Substitutions in a minibinder against a DUF1893 domain

An isoleucine sits in a loop of the DUF1893 domain-containing protein from Bacillota, offering a partner both a hydrophobic side chain and polar backbone groups. This protein, possibly represented here by a single domain, is the target of an 85-residue minibinder. Every structure and every shift in binding described here comes from computation, and none has been checked by experiment.

The target sequence is MESLMKILKEEHLSCIVSQNNHIYKEKADGIRPILTLLDKGVLKDAQIADKVIGKAAAMMLVFGGIKEVHAGVISEPALHFLQAHHILVHYELLVPNIINRKKDGICPMETCVLHIDDMELAYHKLVHLLAQMTK

The starting binder sequence is MKEYEIKISQEKLEELFEKIAKILAQYMFDLDDEEAEKFGKEVLKAMKIEDGKKLKVDGVSEDGLFLIEQFLSYLKQKEGYPVSQ

The predicted pose of the binder on its target:
């Protein structure tokens, strides 16, 4: 069977999820696709492949009940959080942090959750932050 | 133009950059293997080590600078190169 990571690359997806033999594909960048999948309940007992995984995404994956994660690039905070929750993780490159695309340091979503371990609190903070950024 | 304090030879910089930047570019910019290698090589041309202790970066796109800064963060944490600006 063709791996989720191979499909992700070939179809230019941001992430792809396999849950109970159903496939869900997302192309949008950032945390929004992960939150959408979380809200739909499709992360539960699922496998995900994602291009770039930071701690914000990792926390939402664990909150959603993810079973297995395949990352292209993963940050150290993300990896440590997933491992602390006993999630099977595969990655091609481990980086210390995900740099903000606007080059002003660490990504705002990463900064938001850096010192949080409570996944429900992180969820509400991330949703709030996204609402502020779309005003 | 950006400048960074880092003690590394041009040869070693190129070796690490070509390997690590290709992977970064593939996932961060959704580039295939050939595209990522080509982009990385173009960005590397703007990166010059002076006296084995200073990296000068000039003439890169915004995406190129983003790639460089993610790579330098990697060097600092994973390869143990002290990097400062």

The isoleucine is I99, in a target loop that also carries P96, N97, I98 and R101 and follows a strand made of L93, L94 and V95. The binder's third helix lies along this stretch, while its first helix meets target L93, V73 and their neighbors. Each step makes one substitution in the baseline, the best design up to that point.

The first step changes Q to A at position 70, in the binder's third helix. Predicted affinity falls sharply. The glutamine rests against target I99 and forms hydrogen bonds to the backbone of N97 and I99. A methyl group cannot make such bonds, which may explain the loss, although the variant cannot be placed reliably on the target.

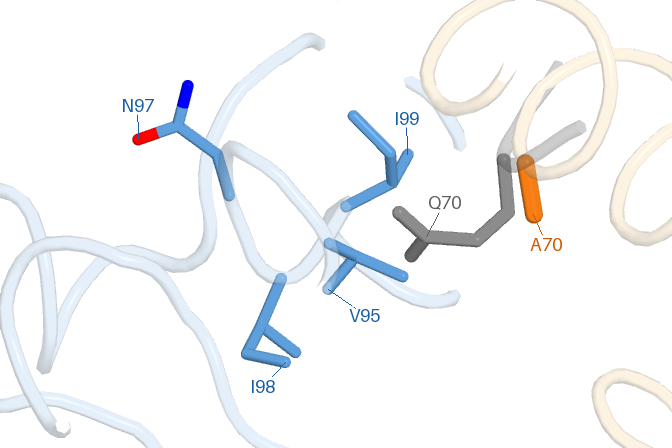
Q to A at position 70, overlaid on the baseline pose near target N97 and I99, with the old side chain gray, the new one orange and target residues blue. Throughout, dashed lines are the polar contacts of just the one model drawn; a bond that most other predictions lack is treated as absent in the text.

With Q to D at position 70, predicted affinity again falls steeply, and the binding geometry is again uncertain. Aspartate is shorter than glutamine and, when charged, has no hydrogen to donate to a backbone carbonyl. Polarity alone is evidently not enough. The baseline keeps its glutamine.

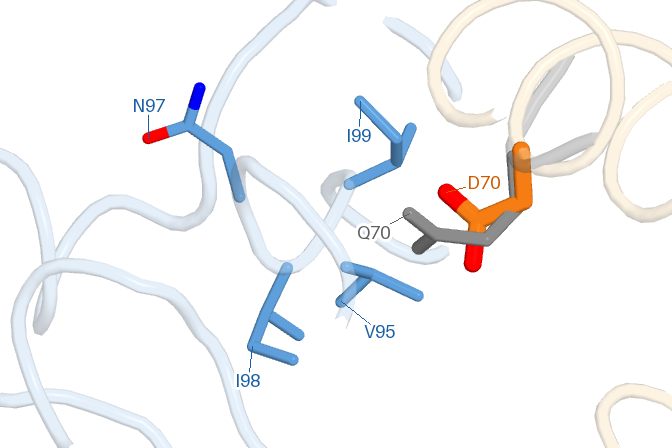
Q to D at position 70, overlaid on the baseline pose beside target V95, N97, I98 and I99.

The next step changes L to V at position 24, in the first helix, and predicted affinity falls. Leucine lies against target V73 and L93, whereas valine only grazes L93. Binder Y27 also loses its hydrogen bond to target K9, while binder M28 picks up target V52. The shorter side chain probably leaves this hydrophobic patch underfilled, and leucine stays.

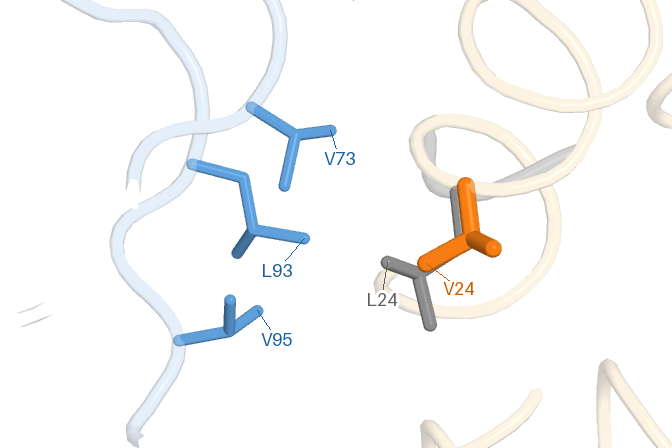
L to V at position 24, with target V73, L93 and V95.

When Q is changed to Y at position 70, predicted affinity rises. Tyrosine keeps the contact with target I99 and the hydrogen bond to the N97 backbone, gives up the bond to I99, and extends to V95. It appears to combine glutamine's ability to bind the backbone with a broader nonpolar surface. Smaller contacts shift elsewhere, including a new one between binder K78 and target P96. Y70 enters the baseline.

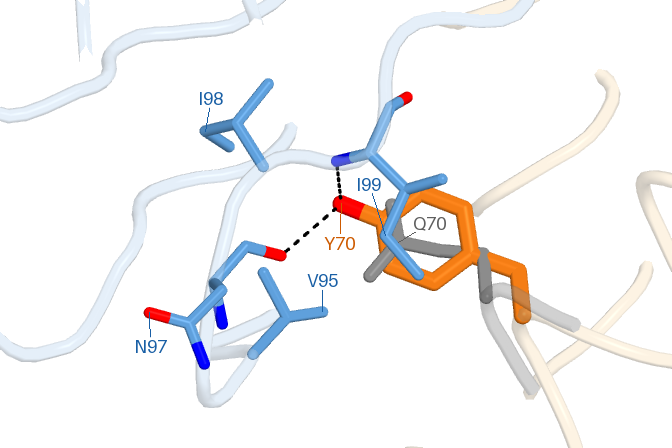
Q to Y at position 70, with target V95, N97, I98 and I99.

One helical turn away, the substitution is F to R at position 66. Predicted affinity falls. Phenylalanine covers target I99 and R101. Arginine gains a hydrogen bond to the I99 backbone but loses the nonpolar contact with that residue, and binder Y70 loses its bond to target N97. Trading a ring for a positive charge beside target R101 plausibly costs more than the new bond returns, and the change is dropped.

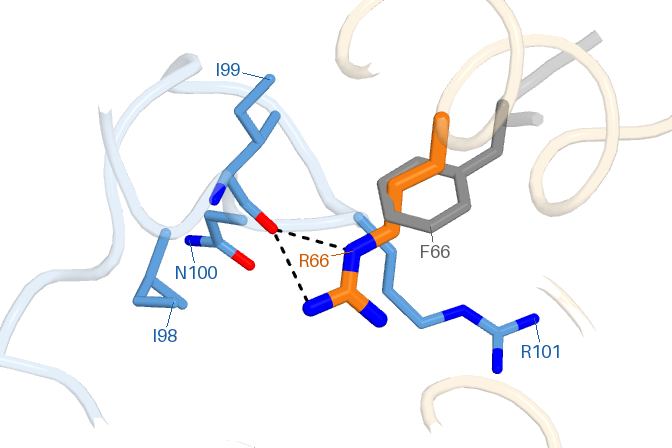
F to R at position 66, with target I98, I99, N100 and R101.

Changing Y to A at position 74, further along the third helix, leaves predicted affinity about level. The tyrosine lies against target L93 and V95, and alanine merely brushes V95 and P96. Binder K78 loses its salt bridge to target E76, while binder M28 and Y70 gain contacts with target V73 and I98. Either the ring contributes little or these adjustments compensate. The baseline is unchanged.

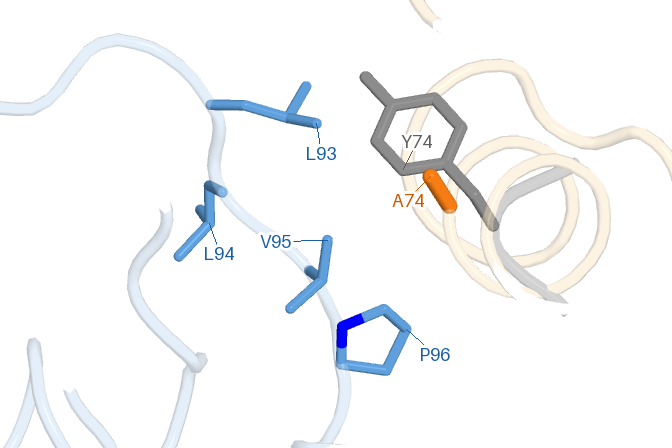
Y to A at position 74, with target L93, L94, V95 and P96.

For Y to H at position 70, predicted affinity falls. Histidine still touches target I99 and forms a backbone hydrogen bond, to I99 instead of N97, but it does not reach V95. Binder Y74 loses V95 as well. A smaller, more polar ring thus seems to supply the bond without enough hydrophobic cover, and tyrosine remains.

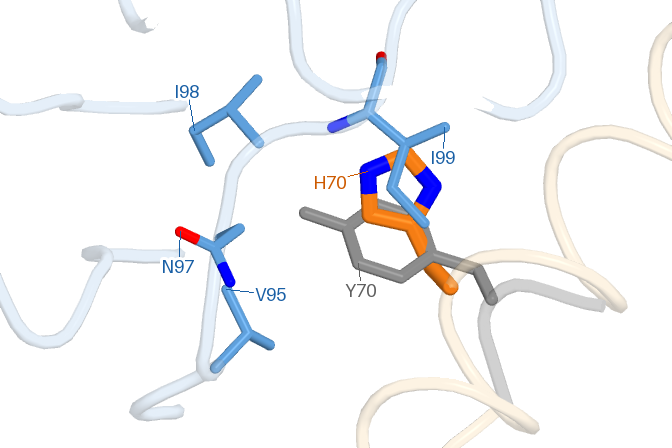
Y to H at position 70, with target V95, N97, I98 and I99.

The following step changes F to Y at position 66. Predicted affinity rises. The ring stays against target I99 and R101, and the added hydroxyl bonds to the I99 backbone. Arginine also made such a bond, so the advantage likely lies in adding it while keeping the aromatic contact. Binder Y70 adjusts too, gaining target I98 and moving its hydrogen bond from the backbone of N97 to that of I99. Y66 is carried forward.

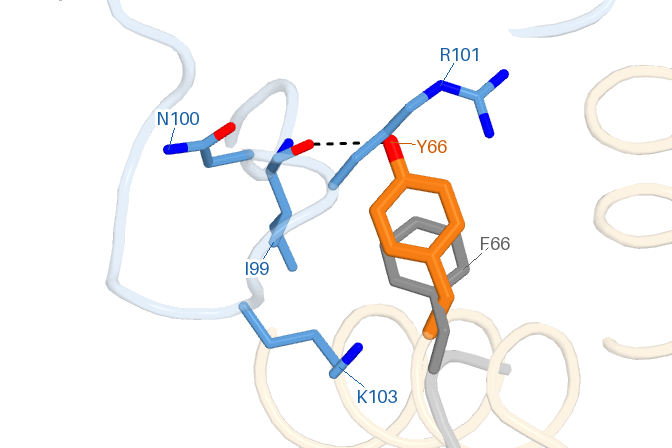
F to Y at position 66, with target I99, N100, R101 and K103.

With E to D at position 62, in the third helix, predicted affinity holds steady. Glutamate forms a salt bridge with target K103, which the shorter aspartate scarcely reaches. Ion pairs at the edge of an interface often yield little because water competes for both charges, and that may be the case here. E62 is retained.

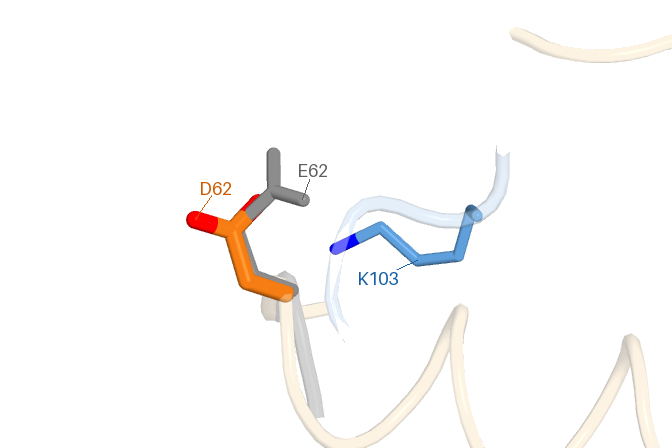
E to D at position 62, with target K103.

Y to L at position 74 makes no appreciable difference to predicted affinity. In the present baseline the tyrosine only skims target L94 and P96, whereas leucine settles against L93, V95 and P96. Binder M28 gains target V52 and V73, and binder I20 loses L93. The added contacts bring no net benefit, which, together with the alanine result, suggests a tolerant position. The tyrosine stays.

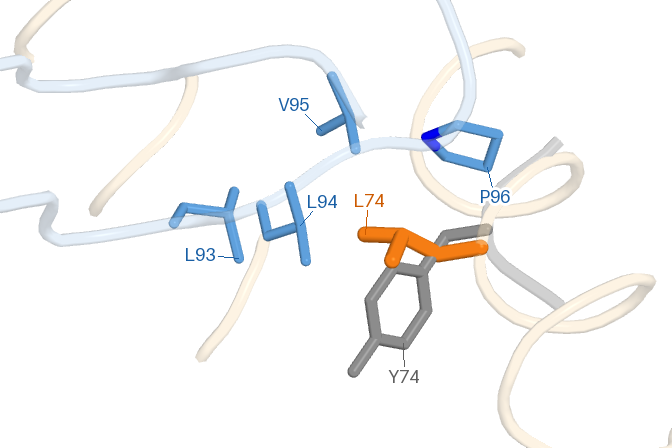
Y to L at position 74, with target L93, L94, V95 and P96.

Back in the first helix, I is changed to V at position 23, and predicted affinity is essentially unchanged. Both side chains contact target E92 and L93. Unlike the shortening at position 24, this one preserves the residue's partners, so the extra carbon appears dispensable. The baseline keeps isoleucine.

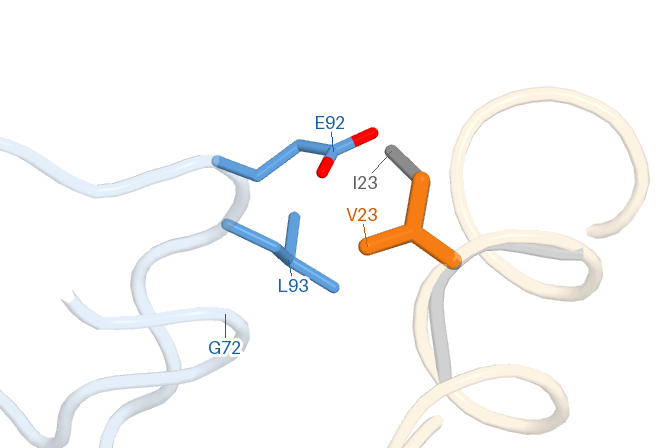
I to V at position 23, with target G72, E92 and L93.

The next substitution is Y to F at position 70. Predicted affinity falls. Phenylalanine meets the same target residues, V95, I98 and I99, but has no hydroxyl to bond to the I99 backbone. That missing bond is the simplest explanation, although binder E69 also comes close to the like-charged target D104. The variant is set aside.

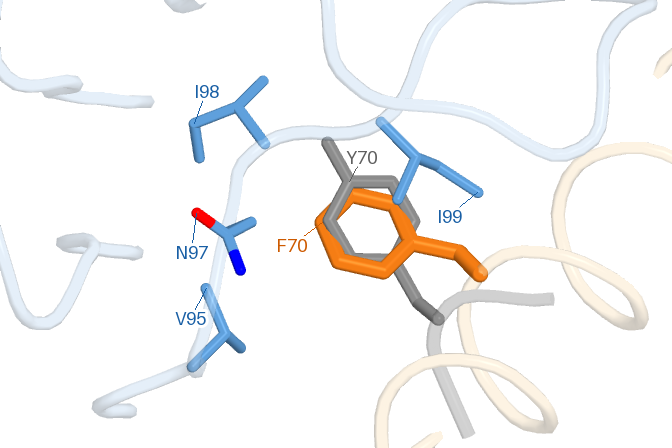
Y to F at position 70, with target V95, N97, I98 and I99.

Changing Y to N at position 70 brings a large fall in predicted affinity. Asparagine retains only the contact with target I99, losing V95, I98 and the backbone hydrogen bond. It has the same amide group as glutamine but is apparently too short to use it here. Y70 is kept.

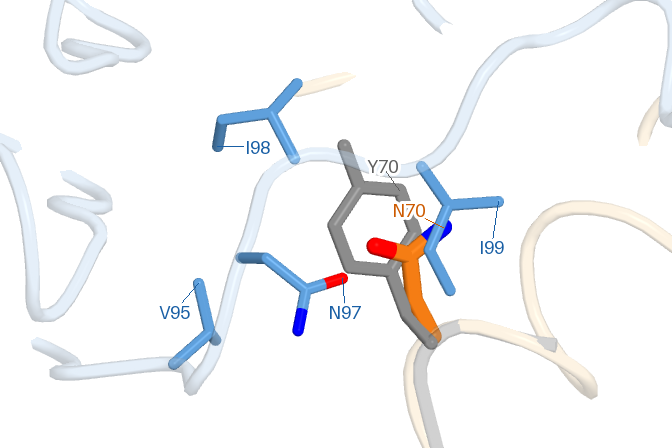
Y to N at position 70, with target V95, N97, I98 and I99.

On changing K to I at position 78, late in the third helix, predicted affinity rises. Lysine forms a salt bridge with target E76 and touches P96. Isoleucine gives up the ion pair and nestles against E76, L94 and P96. In the first helix, binder M28 gains target V52 and V73, and binder F29 gains target R101. Nonpolar cover seems worth more here than the charge, perhaps helped by a closer fit overall. I78 joins the baseline.

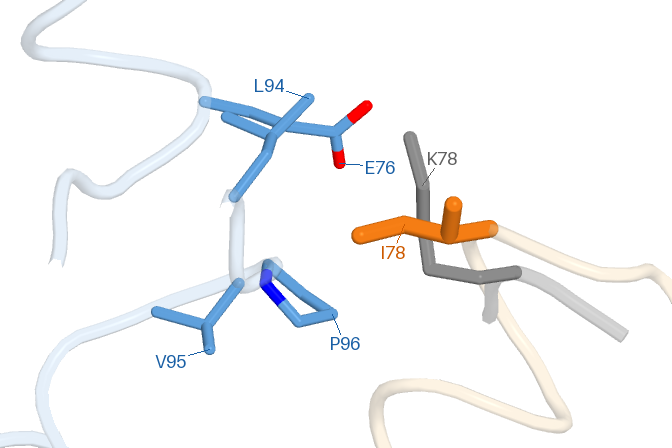
K to I at position 78, with target E76, L94, V95 and P96.

Y to F at position 70 is now tried with I78 in place, and predicted affinity falls. The ring keeps target V95 and I99 but loses I98 and the backbone hydrogen bond. Binder M28 and S73 also lose their contacts with target V73 and P96, respectively. The same result in two backgrounds supports a role for the hydroxyl, and tyrosine stays.

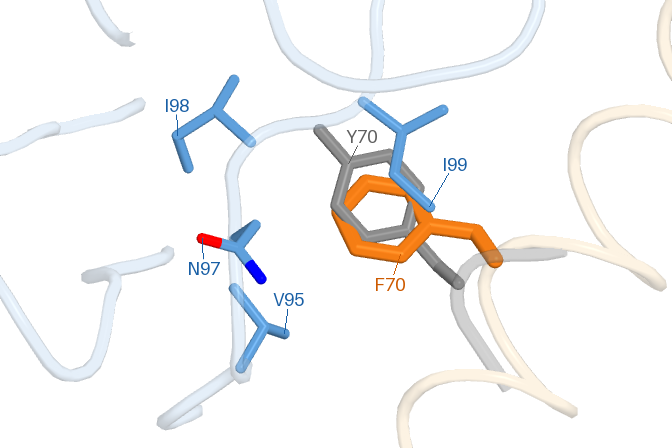
Y to F at position 70 in the I78 background, with target V95, N97, I98 and I99.

With E to I at position 69, in the third helix, predicted affinity stays about the same. Glutamate makes only glancing contact with target I99, while isoleucine lies against I99 and K103. The contacts do not explain why the added surface brings no gain, and the substitution is not adopted.

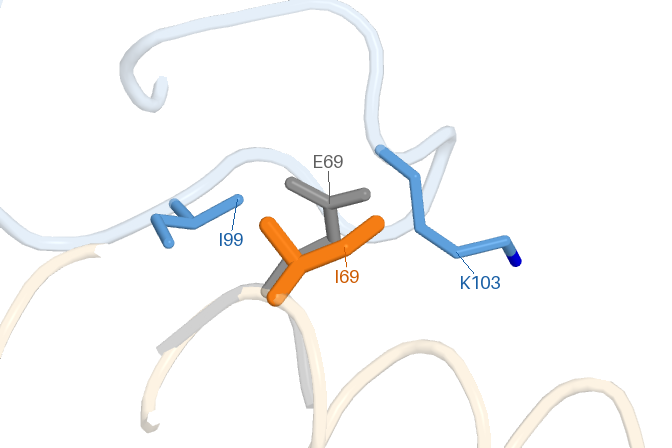
E to I at position 69, with target I99 and K103.

The best design carries three substitutions: Q to Y at position 70, F to Y at position 66 and K to I at position 78. Its predicted affinity is far above that of the starting binder, and its interface is modelled with confidence.

Its sequence is MKEYEIKISQEKLEELFEKIAKILAQYMFDLDDEEAEKFGKEVLKAMKIEDGKKLKVDGVSEDGLYLIEYFLSYLKQIEGYPVSQ

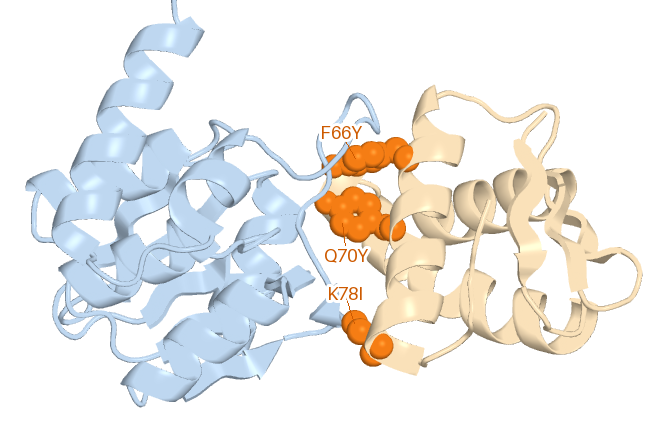
The final complex, with the target pale blue, the binder pale orange and the side chains that differ from the start as orange spheres.

The predictions favor a binder that meets both the side chains and the backbone of the target loop around I99. Binder position 70 is the most sensitive of those tested and does best with tyrosine, which covers target V95, I98 and I99 while bonding to the backbone. Glutamine, histidine and phenylalanine each do only part of that job, and alanine, aspartate and asparagine fare worst. Position 66 likewise prefers tyrosine, and arginine is best avoided there, beside target R101. Position 78 favors a branched hydrophobic residue against target L94 and P96 over a lysine paired with E76.

In the first helix, the predictions favor leucine over the shorter valine at position 24, facing target V73 and L93. Binder Y27 and D30 form hydrogen bonds to target E92 and H12, and binder D63 pairs with target R101, but their contributions are untested. Positions 23, 62, 69 and 74 tolerate the substitutions tried, and at 69 and 74 extra hydrophobic contact alone brings no predicted gain.